Student: The target is the STAS domain of the RsbT co-antagonist protein RsbRA from Bacillus subtilis. The site spans its C-terminal helix, the preceding loop and a nearby N-terminal strand, and the binder is an antibody Fv.

Target: SAPLIPVFENITVMPLVGTIDTERAKRIMENLLNGVVKHRSQVVLIDITGVPVVDTMVAHHIIQASEAVRLVGAKCLLAGIRPEIAQTIVNLGIDLSQVITKNTLQKGIQTALEMT

Starting design: VH: QVQLVQSGAEVKKPGASVKVSCKASGYSDTDYFTHWVRQAPGQGLEWMGRIFLKSGYTKYAPRLQDRVTMTRDTSTSTVYMELSSLRSEDTAVYYCARVDDDGKQYWGQGTTVTVSS VL: DVVMTQSPLSLPVTLGQPASISCKSSQSLLIRFGLNLLNWFQQRPGQSPRRLIYEASKLDSGVPDRFSGSGSGTDFTLKISRVEAEDVGVYYCMQILYTPQTFGQGTRLEIK

Computed backbone of the complex, before any changes:
């Protein structure tokens, strides 16, 4: 499972590495929501730098995670969108306009700091 | 590629309000903060606050929070800073600034606000 | 508020010679993932500020490589390897970790 790592006061990062299938996505969601409550996160970053493939299933789970985090009272950012992944998202017609996105973890962390 | 264009100079009396605009031209998304920074004549820089274009979320410097309001219009990529109950010490050049996803920081040209009796 | 202290406040330099500016923060600016939330700005006479360095050591786009930044935690340095006439202006460090974000007092660089 992917842990939430505290970065700074109420900001946590969930680094995702490797392939995400349906079973792993369920565990990621559970860990995400529990970690947000446990750490009293105001902002959570989902870092996909280490995710090799983003298809429609992975994108759907990211959107669901963002919505779930919002419902428990935190903001959610997607970070680490490499150029080849961004191209894939566009080519697949995936709409992430409702999700705040940043191309690197560092830019994501900066944005998160400014949201607290 | 992005240019921040601010509204023109203002002369105000103490107790009045001023509203300065900052419009982004060129391609721009909404996943960024715009910051406001001011500089009194011959002085250093003072951070006033920030606004997130997408949601309108704001954070203000505590010593100004009772008098400053920041708003935005996403359809025109414009942010506004309004400072009320003006005093002579509010005389300054007011700048907007932001960082785009290309990593560059952009600054507006500055707006001179003069508060005099 | 986090206090940012620059030294020197006035820096006369001979053209072609190096320059160094110190910035000290009253609180550590280092957070997880090795990030130092410290920026350096240049303000040429009559112009808006311009960011030179972000994350303490990363050069902004279009900034000449004679500029460099170093340091971590509370102590930071901006260096210019060979000062040119266009480098005249005031230099500010800025911490961006804590609210309110705060600047140093500025260092005025002049050609002597």
């Amino acid at each position: 499972s992917a842990p939430l790592i505290p970065v700074f006061e109420n900001i946590t990062v969930m680094p995702l590495v490797g392939t995400i299938d349906t079973e792993r996505a369920k565990r990621i969601m559970e860990n995400l929501l529990n970690g947000v409550v446990k750490h009293r996160s105001q902002v959570v970053l989902i870092d996909i730098t280490g995710v090799p493939v983003v298809d429609t299933m992975v994108a759907h789970h990211i959107i669901q995670a963002s919505e779930a985090v919002r419902l428990v009272g935190a903001k959610c950012l997607l970070a680490g969108i490499r150029p080849e992944i961004a191209q894939t998202i566009v080519n697949l017609g995936i709409d992430l306009s409702q999700v705040i996105t940043k191309n690197t973890l560092q830019k994501g962390i900066q944005t998160a700091l400014e949201m607290t | 590629q992005v240019q921040l264009v601010q509204s023109g100079a203002e002369v105000k009396k103490p107790g009045a309000s001023v509203k300065v605009s900052c419009k982004a031209s060129g391609y721009s998304d909404t996943d960024y903060f715009t910051h406001w920074v001011r500089q009194a004549p011959g002085q250093g820089l003072e951070w006033m606050g920030r606004i997130f274009l997408k949601s309108g979320y704001t954070k203000y410097a505590p010593r100004l929070q009772d008098r400053v309001t920041m708003t935005r219009d996403t359809s025109t990529s414009t942010v506004y800073m309004e400072l009320s109950s003006l005093r002579s010490e509010d005389t300054a050049v007011y700048y907007c600034a932001r960082v785009d996803d290309d990593g560059k920081q952009y600054w507006g040209q500055g707006t001179t606000v003069t508060v005099s009796s | 508020d986090v206090v940012m202290t620059q030294s020197p406040l006035s820096l006369p330099v001979t053209l072609g010679q190096p320059a160094s500016i110190s910035c000290k923060s009253s609180q550590s600016l280092l957070i997880r993932f090795g990030l130092n939330l410290l920026n350096w700005f240049q303000q040429r006479p009559g112009q808006s500020p311009r960011r030179l360095i972000y994350e303490a050591s990363k050069l902004d786009s279009g900034v000449p490589d004679r500029f460099s930044g170093s340091g971590s935690g509370t102590d930071f340095t901006l260096k210019i390897s060979r000062v040119e006439a266009e480098d005249v202006g005031v230099y500010y460090c800025m911490q961006i970790l804590y609210t309110p974000q705060t600047f140093g007092q500025g260092t005025r660089l002049e050609i002597k």

How do they fit together?

Tutor: All structures and binding outcomes here are computational estimates, not measurements. Numbering runs sequentially along each chain, and residues without a VH or VL label are the target's. VH meets the S97 to K102 loop and the helix end at E114 and M115. VL covers a hydrophobic patch including V7, F8, I109 and L113. Each mutant is made from, and compared with, the best design so far, called the template.

Student: What does VH D31N do?

Tutor: Predicted binding is essentially unchanged, so the template stays. Asparagine loses aspartate's contact with I100 and hydrogen bond to T101, but its backbone still bonds to K102.

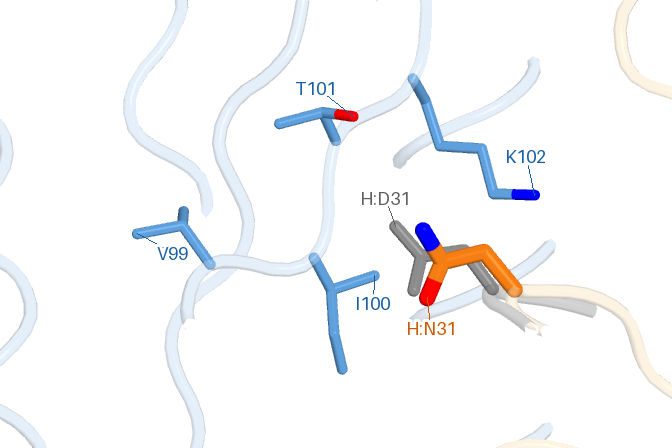
VH D31N beside target V99 to K102, with the old side chain gray, the new one orange and target residues blue. Here and below, any dashes link polar atoms that lie close in one sampled model; the description keeps to bonds found in a majority of the models.

Student: And VL Y98M?

Tutor: Predicted affinity holds about level, and tyrosine stays. Both side chains rest against F8, suggesting that this contact does not require a ring.

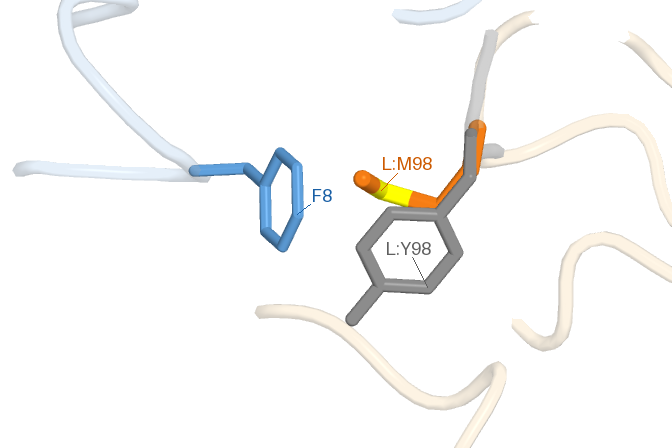
VL Y98M beside target F8.

Student: What about VH Y32E/K104N?

Tutor: The modelled interface improves, and this becomes the template. VH position 32 only grazes K102 before and after, and VH position 104 has no lasting contact either way. VH D101, however, gains packing against K102 and N103 and a hydrogen bond to the N103 backbone. The added net negative charge may suit this lysine-bearing region, though neither edit can be credited alone.

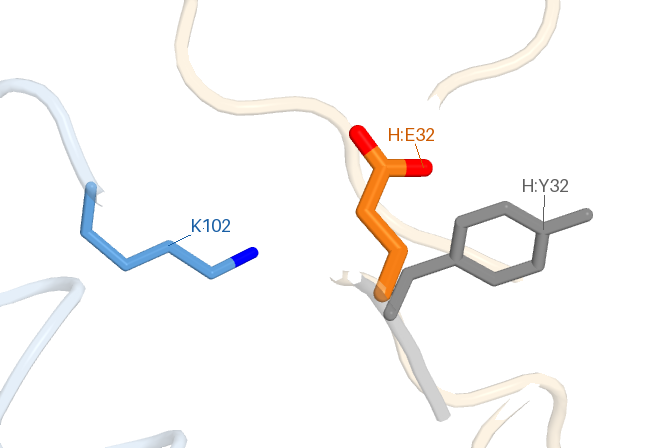
VH Y32E beside target K102.

Student: How does VH F52I/K54E/V99Q fare?

Tutor: Predicted affinity falls sharply, and the binder cannot be placed reliably. VH F52 lay against I100 and M115, VH K54 bonded to the S97 backbone, and VH V99 had no consistent contact. Losing both a ring and a hydrogen-bond donor is a plausible cause.

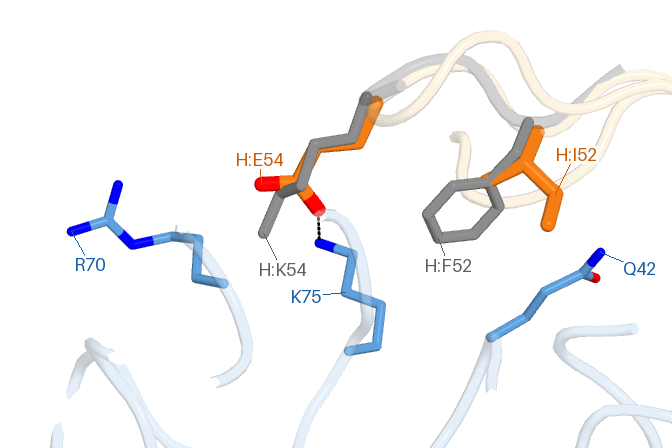
VH K54E/F52I with target Q42, R70 and K75, the old binder superimposed on the new pose.

Student: And VH D31Y/D101N with VL I31V?

Tutor: Predicted binding is reduced. VH Y31 trades aspartate's hydrogen bonds to T101 for one to the S97 backbone, which VH K54 releases. VH N101 keeps its neighbours and adds a bond to N103, while VL V31 reaches V7 as well as F8. Removing two negative charges near K102 may outweigh those gains.

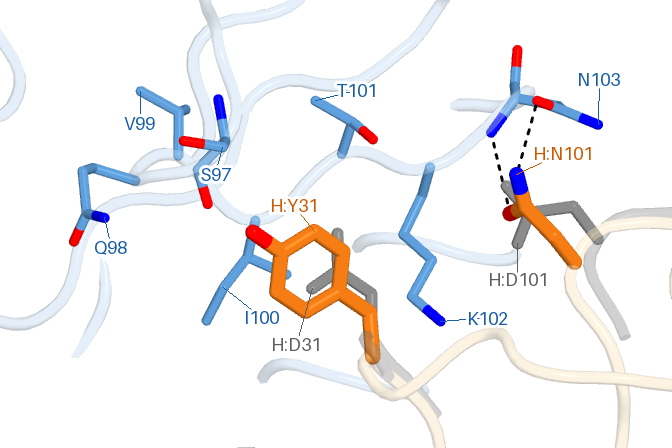
VH D31Y/D101N beside target S97 to N103.

Student: What happens with VH S28T/D31F?

Tutor: The modelled interface deteriorates. Neither residue at VH position 28 engages the target. VH F31 lies along V99, I100 and T101, but its ring cannot reproduce aspartate's hydrogen bonds to T101. VH D101 also loses its bonds to N103.

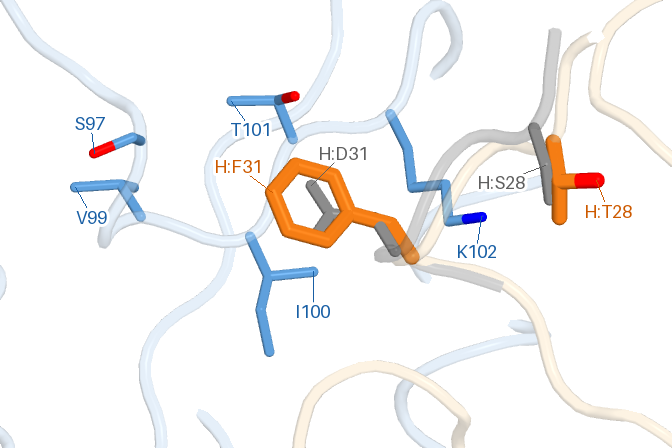
VH S28T/D31F with target S97 and V99 to K102.

Student: What about VL F33Y?

Tutor: Predicted binding is about the same, so phenylalanine stays. Tyrosine loses I5 but still covers V7, V13, L105 and I109, so this hydrophobic patch seems to accept either ring.

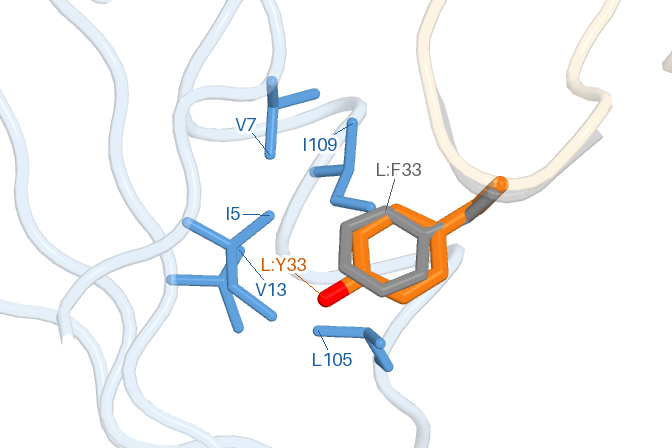
VL F33Y among target I5, V7, V13, L105 and I109.

Student: And VH D31F alone?

Tutor: Predicted affinity falls, so this edit is unfavorable by itself. The ring adds contact with V99 but gives up the T101 hydrogen bonds, and VH K54 loses its bond to S97. A bulky ring probably disturbs the polar contacts along this loop.

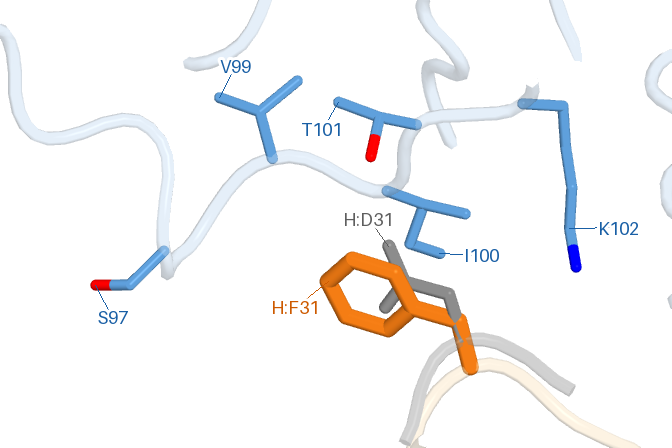
VH D31F beside target S97 and V99 to K102.

Student: What comes of VH E32Y/K54Q with VL R32P?

Tutor: The modelled interface deteriorates greatly. VH Y32 loses glutamate's faint contact with K102, VH Q54 lacks the bond to S97, and VH D31 loses contacts along the loop. VL P32 keeps V7 but loses arginine's contact with I5 and bond to the P6 backbone. Proline cannot donate a hydrogen bond and may reshape its loop, but the three effects cannot be separated.

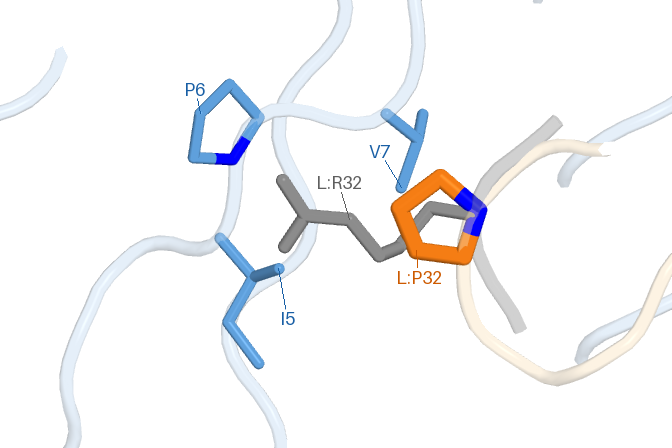
VL R32P beside target I5, P6 and V7.

Student: And VH K59Q/D102Y?

Tutor: Predicted binding is slightly reduced. VH Q59 bonds to the backbone of T116, which lysine only brushed, and VH position 102 remains at the fringe of N103. VL R32 loses contact with I5, but nothing clearly explains the decline.

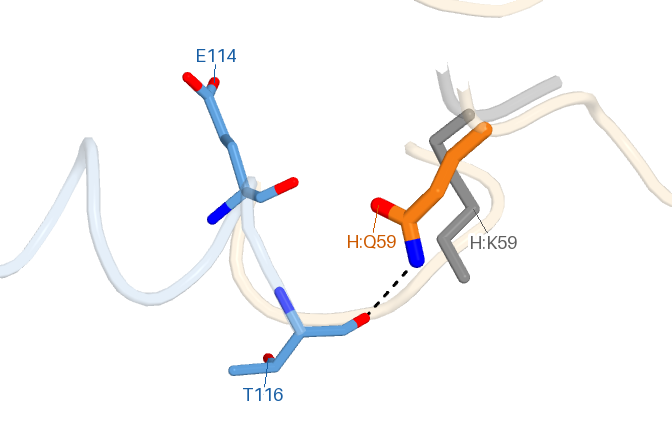
VH K59Q beside target E114 and T116.

Student: What does VL Q101D do?

Tutor: Predicted affinity rises slightly, and the edit joins the template. Glutamine hydrogen-bonded to E114, whereas aspartate makes no persistent contact, so the contacts do not account for the gain.

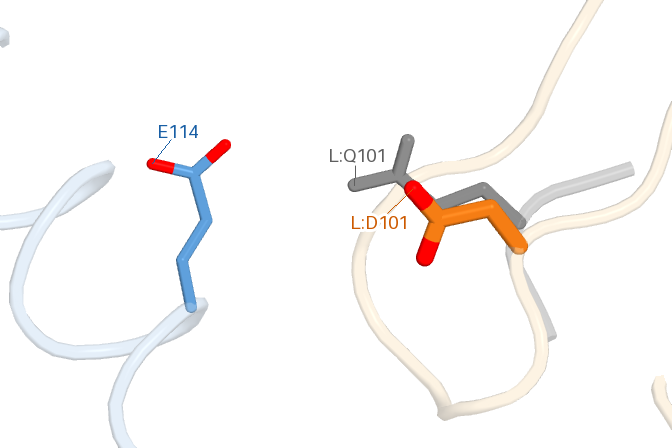
VL Q101D with target E114.

Student: How about VH R50H/K54T with VL F33D?

Tutor: Predicted binding is greatly reduced, with no trustworthy placement of the binder. VH R50 bonded to the E114 backbone, VH K54 to those of S97 and V99, and VL F33 covered the hydrophobic patch. Shortening both donors and putting a charge against that patch could each contribute.

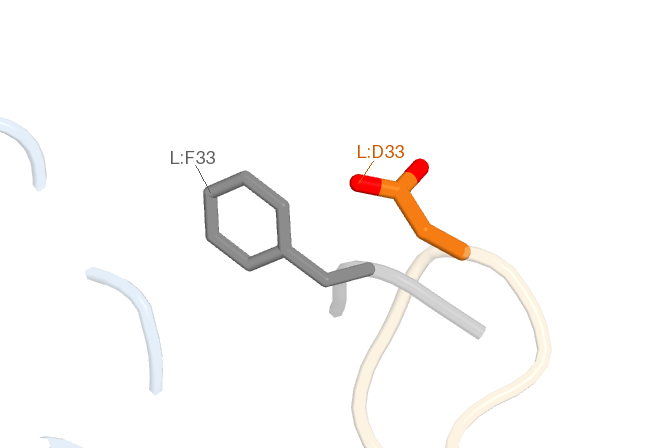
VL F33D with the old binder superimposed on the new pose and no target residue near enough to draw.

Student: And VH G103N?

Tutor: The modelled interface improves slightly, making this the template. Glycine had no regular contact, while asparagine just reaches K107 and Q110. The salt bridge from VH D101 to K102 disappears, as does VL I96's contact with Q110, so the reason for the gain is unclear.

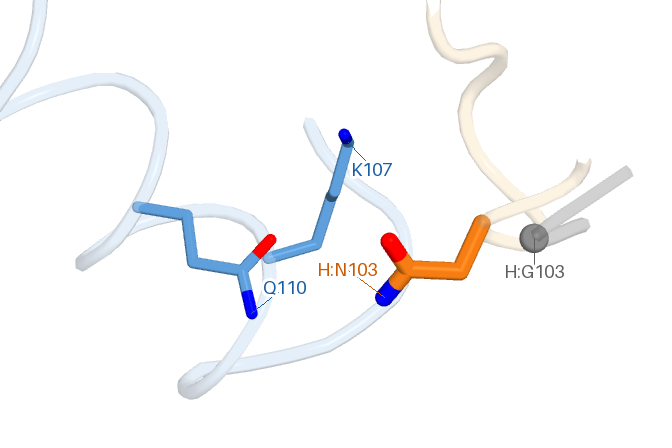
VH G103N beside target K107 and Q110.

Student: What about VH D102Y alone?

Tutor: Predicted affinity hardly moves, and the template stays. Aspartate's hydrogen bond to N103 gives way to a glancing contact. VH D101 also loses a bond to N103 but regains its salt bridge with K102, which may compensate.

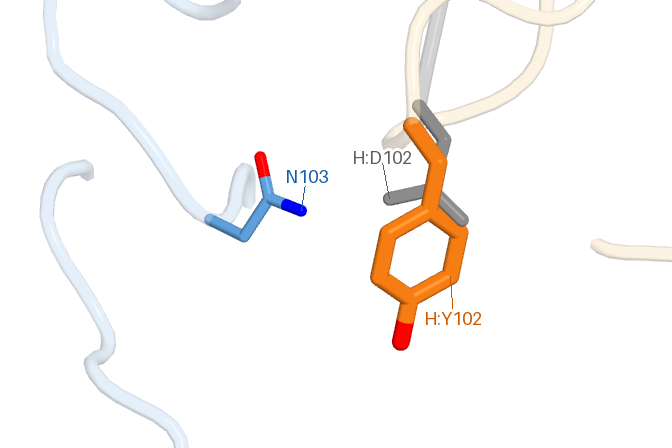
VH D102Y beside target N103.

Student: And VH D31F/N103G?

Tutor: Predicted binding is reduced. VH F31 again replaces hydrogen bonding to T101 with packing, and VH G103 no longer reaches Q110. VH D101 and VH D102 each lose a bond to target N103. This fits the earlier single edits at both positions.

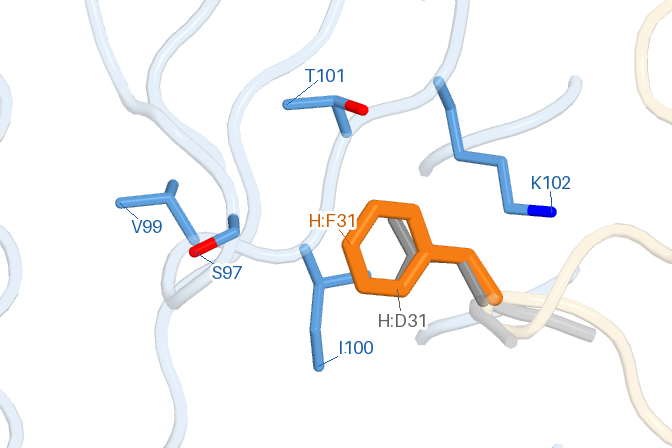
VH D31F with target S97 and V99 to K102.

Student: What happens with VH D31N/K54R/S55D?

Tutor: Predicted affinity rises slightly, and all three edits enter the template. VH N31 loses the T101 bond but retains I100 and K102. VH R54 keeps lysine's bond to S97, adds one to the Q98 backbone and leans on I100. VH position 55 has no stable contact either way. Arginine's broad donor group may explain the gain, since VH D31N was neutral on an earlier template, but no mutant isolates it.

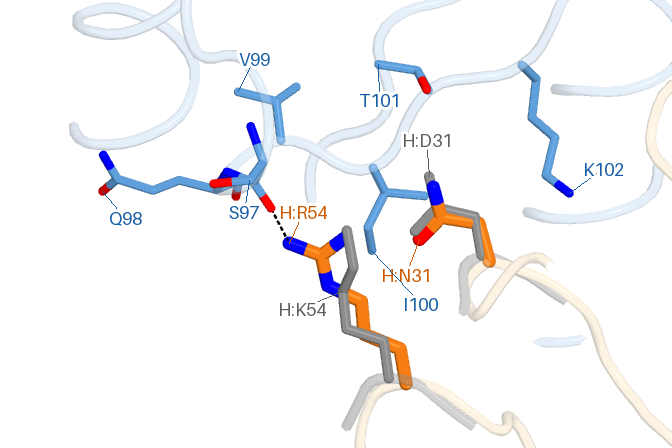
VH D31N/K54R beside target S97 to K102.

Student: Which design is best overall?

Tutor: This template, carrying VH D31N/Y32E/K54R/S55D/G103N/K104N and VL Q101D. Its predicted binding is greatly improved over the start, and its interface is modelled with confidence.

Final design: VH: QVQLVQSGAEVKKPGASVKVSCKASGYSDTNEFTHWVRQAPGQGLEWMGRIFLRDGYTKYAPRLQDRVTMTRDTSTSTVYMELSSLRSEDTAVYYCARVDDDNNQYWGQGTTVTVSS VL: DVVMTQSPLSLPVTLGQPASISCKSSQSLLIRFGLNLLNWFQQRPGQSPRRLIYEASKLDSGVPDRFSGSGSGTDFTLKISRVEAEDVGVYYCMQILYTPDTFGQGTRLEIK

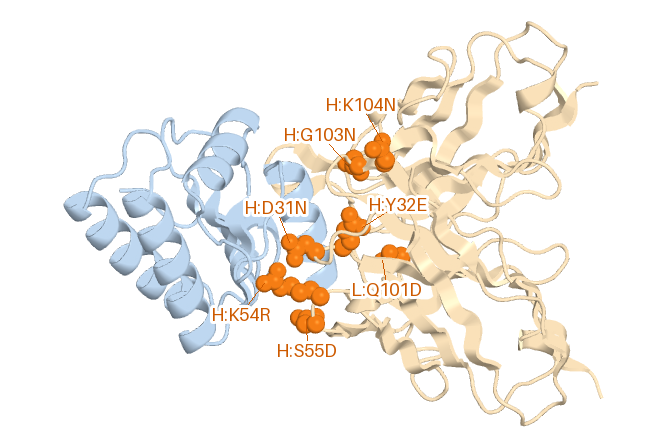
The final complex, with the target pale blue, the binder pale orange and side chains that differ from the start as orange spheres.

Student: So what does this target want from a binder?

Tutor: Along the S97 to N103 loop, the predictions favor polar partners: compact aspartate or asparagine at VH position 31, a long donor such as arginine or lysine at VH position 54, and VH D101 beside K102 and N103. At the helix end they retain aromatic VH F33, VH F52 and VH Y57 around M115, with VH H35 and VH R50 bonding to E114, although none of these is varied alone.

On the hydrophobic patch they favor phenylalanine or tyrosine at VL position 33, supported by nonpolar VL I31, VL L35, VL L37 and VL L97, with VL R32 bonding to the P6 backbone. They disfavor phenylalanine and probably tyrosine at VH position 31. Less certainly, because these edits come in combinations, they also argue against shortening VH position 50, 52 or 54, proline at VL position 32 and a negative charge at VL position 33.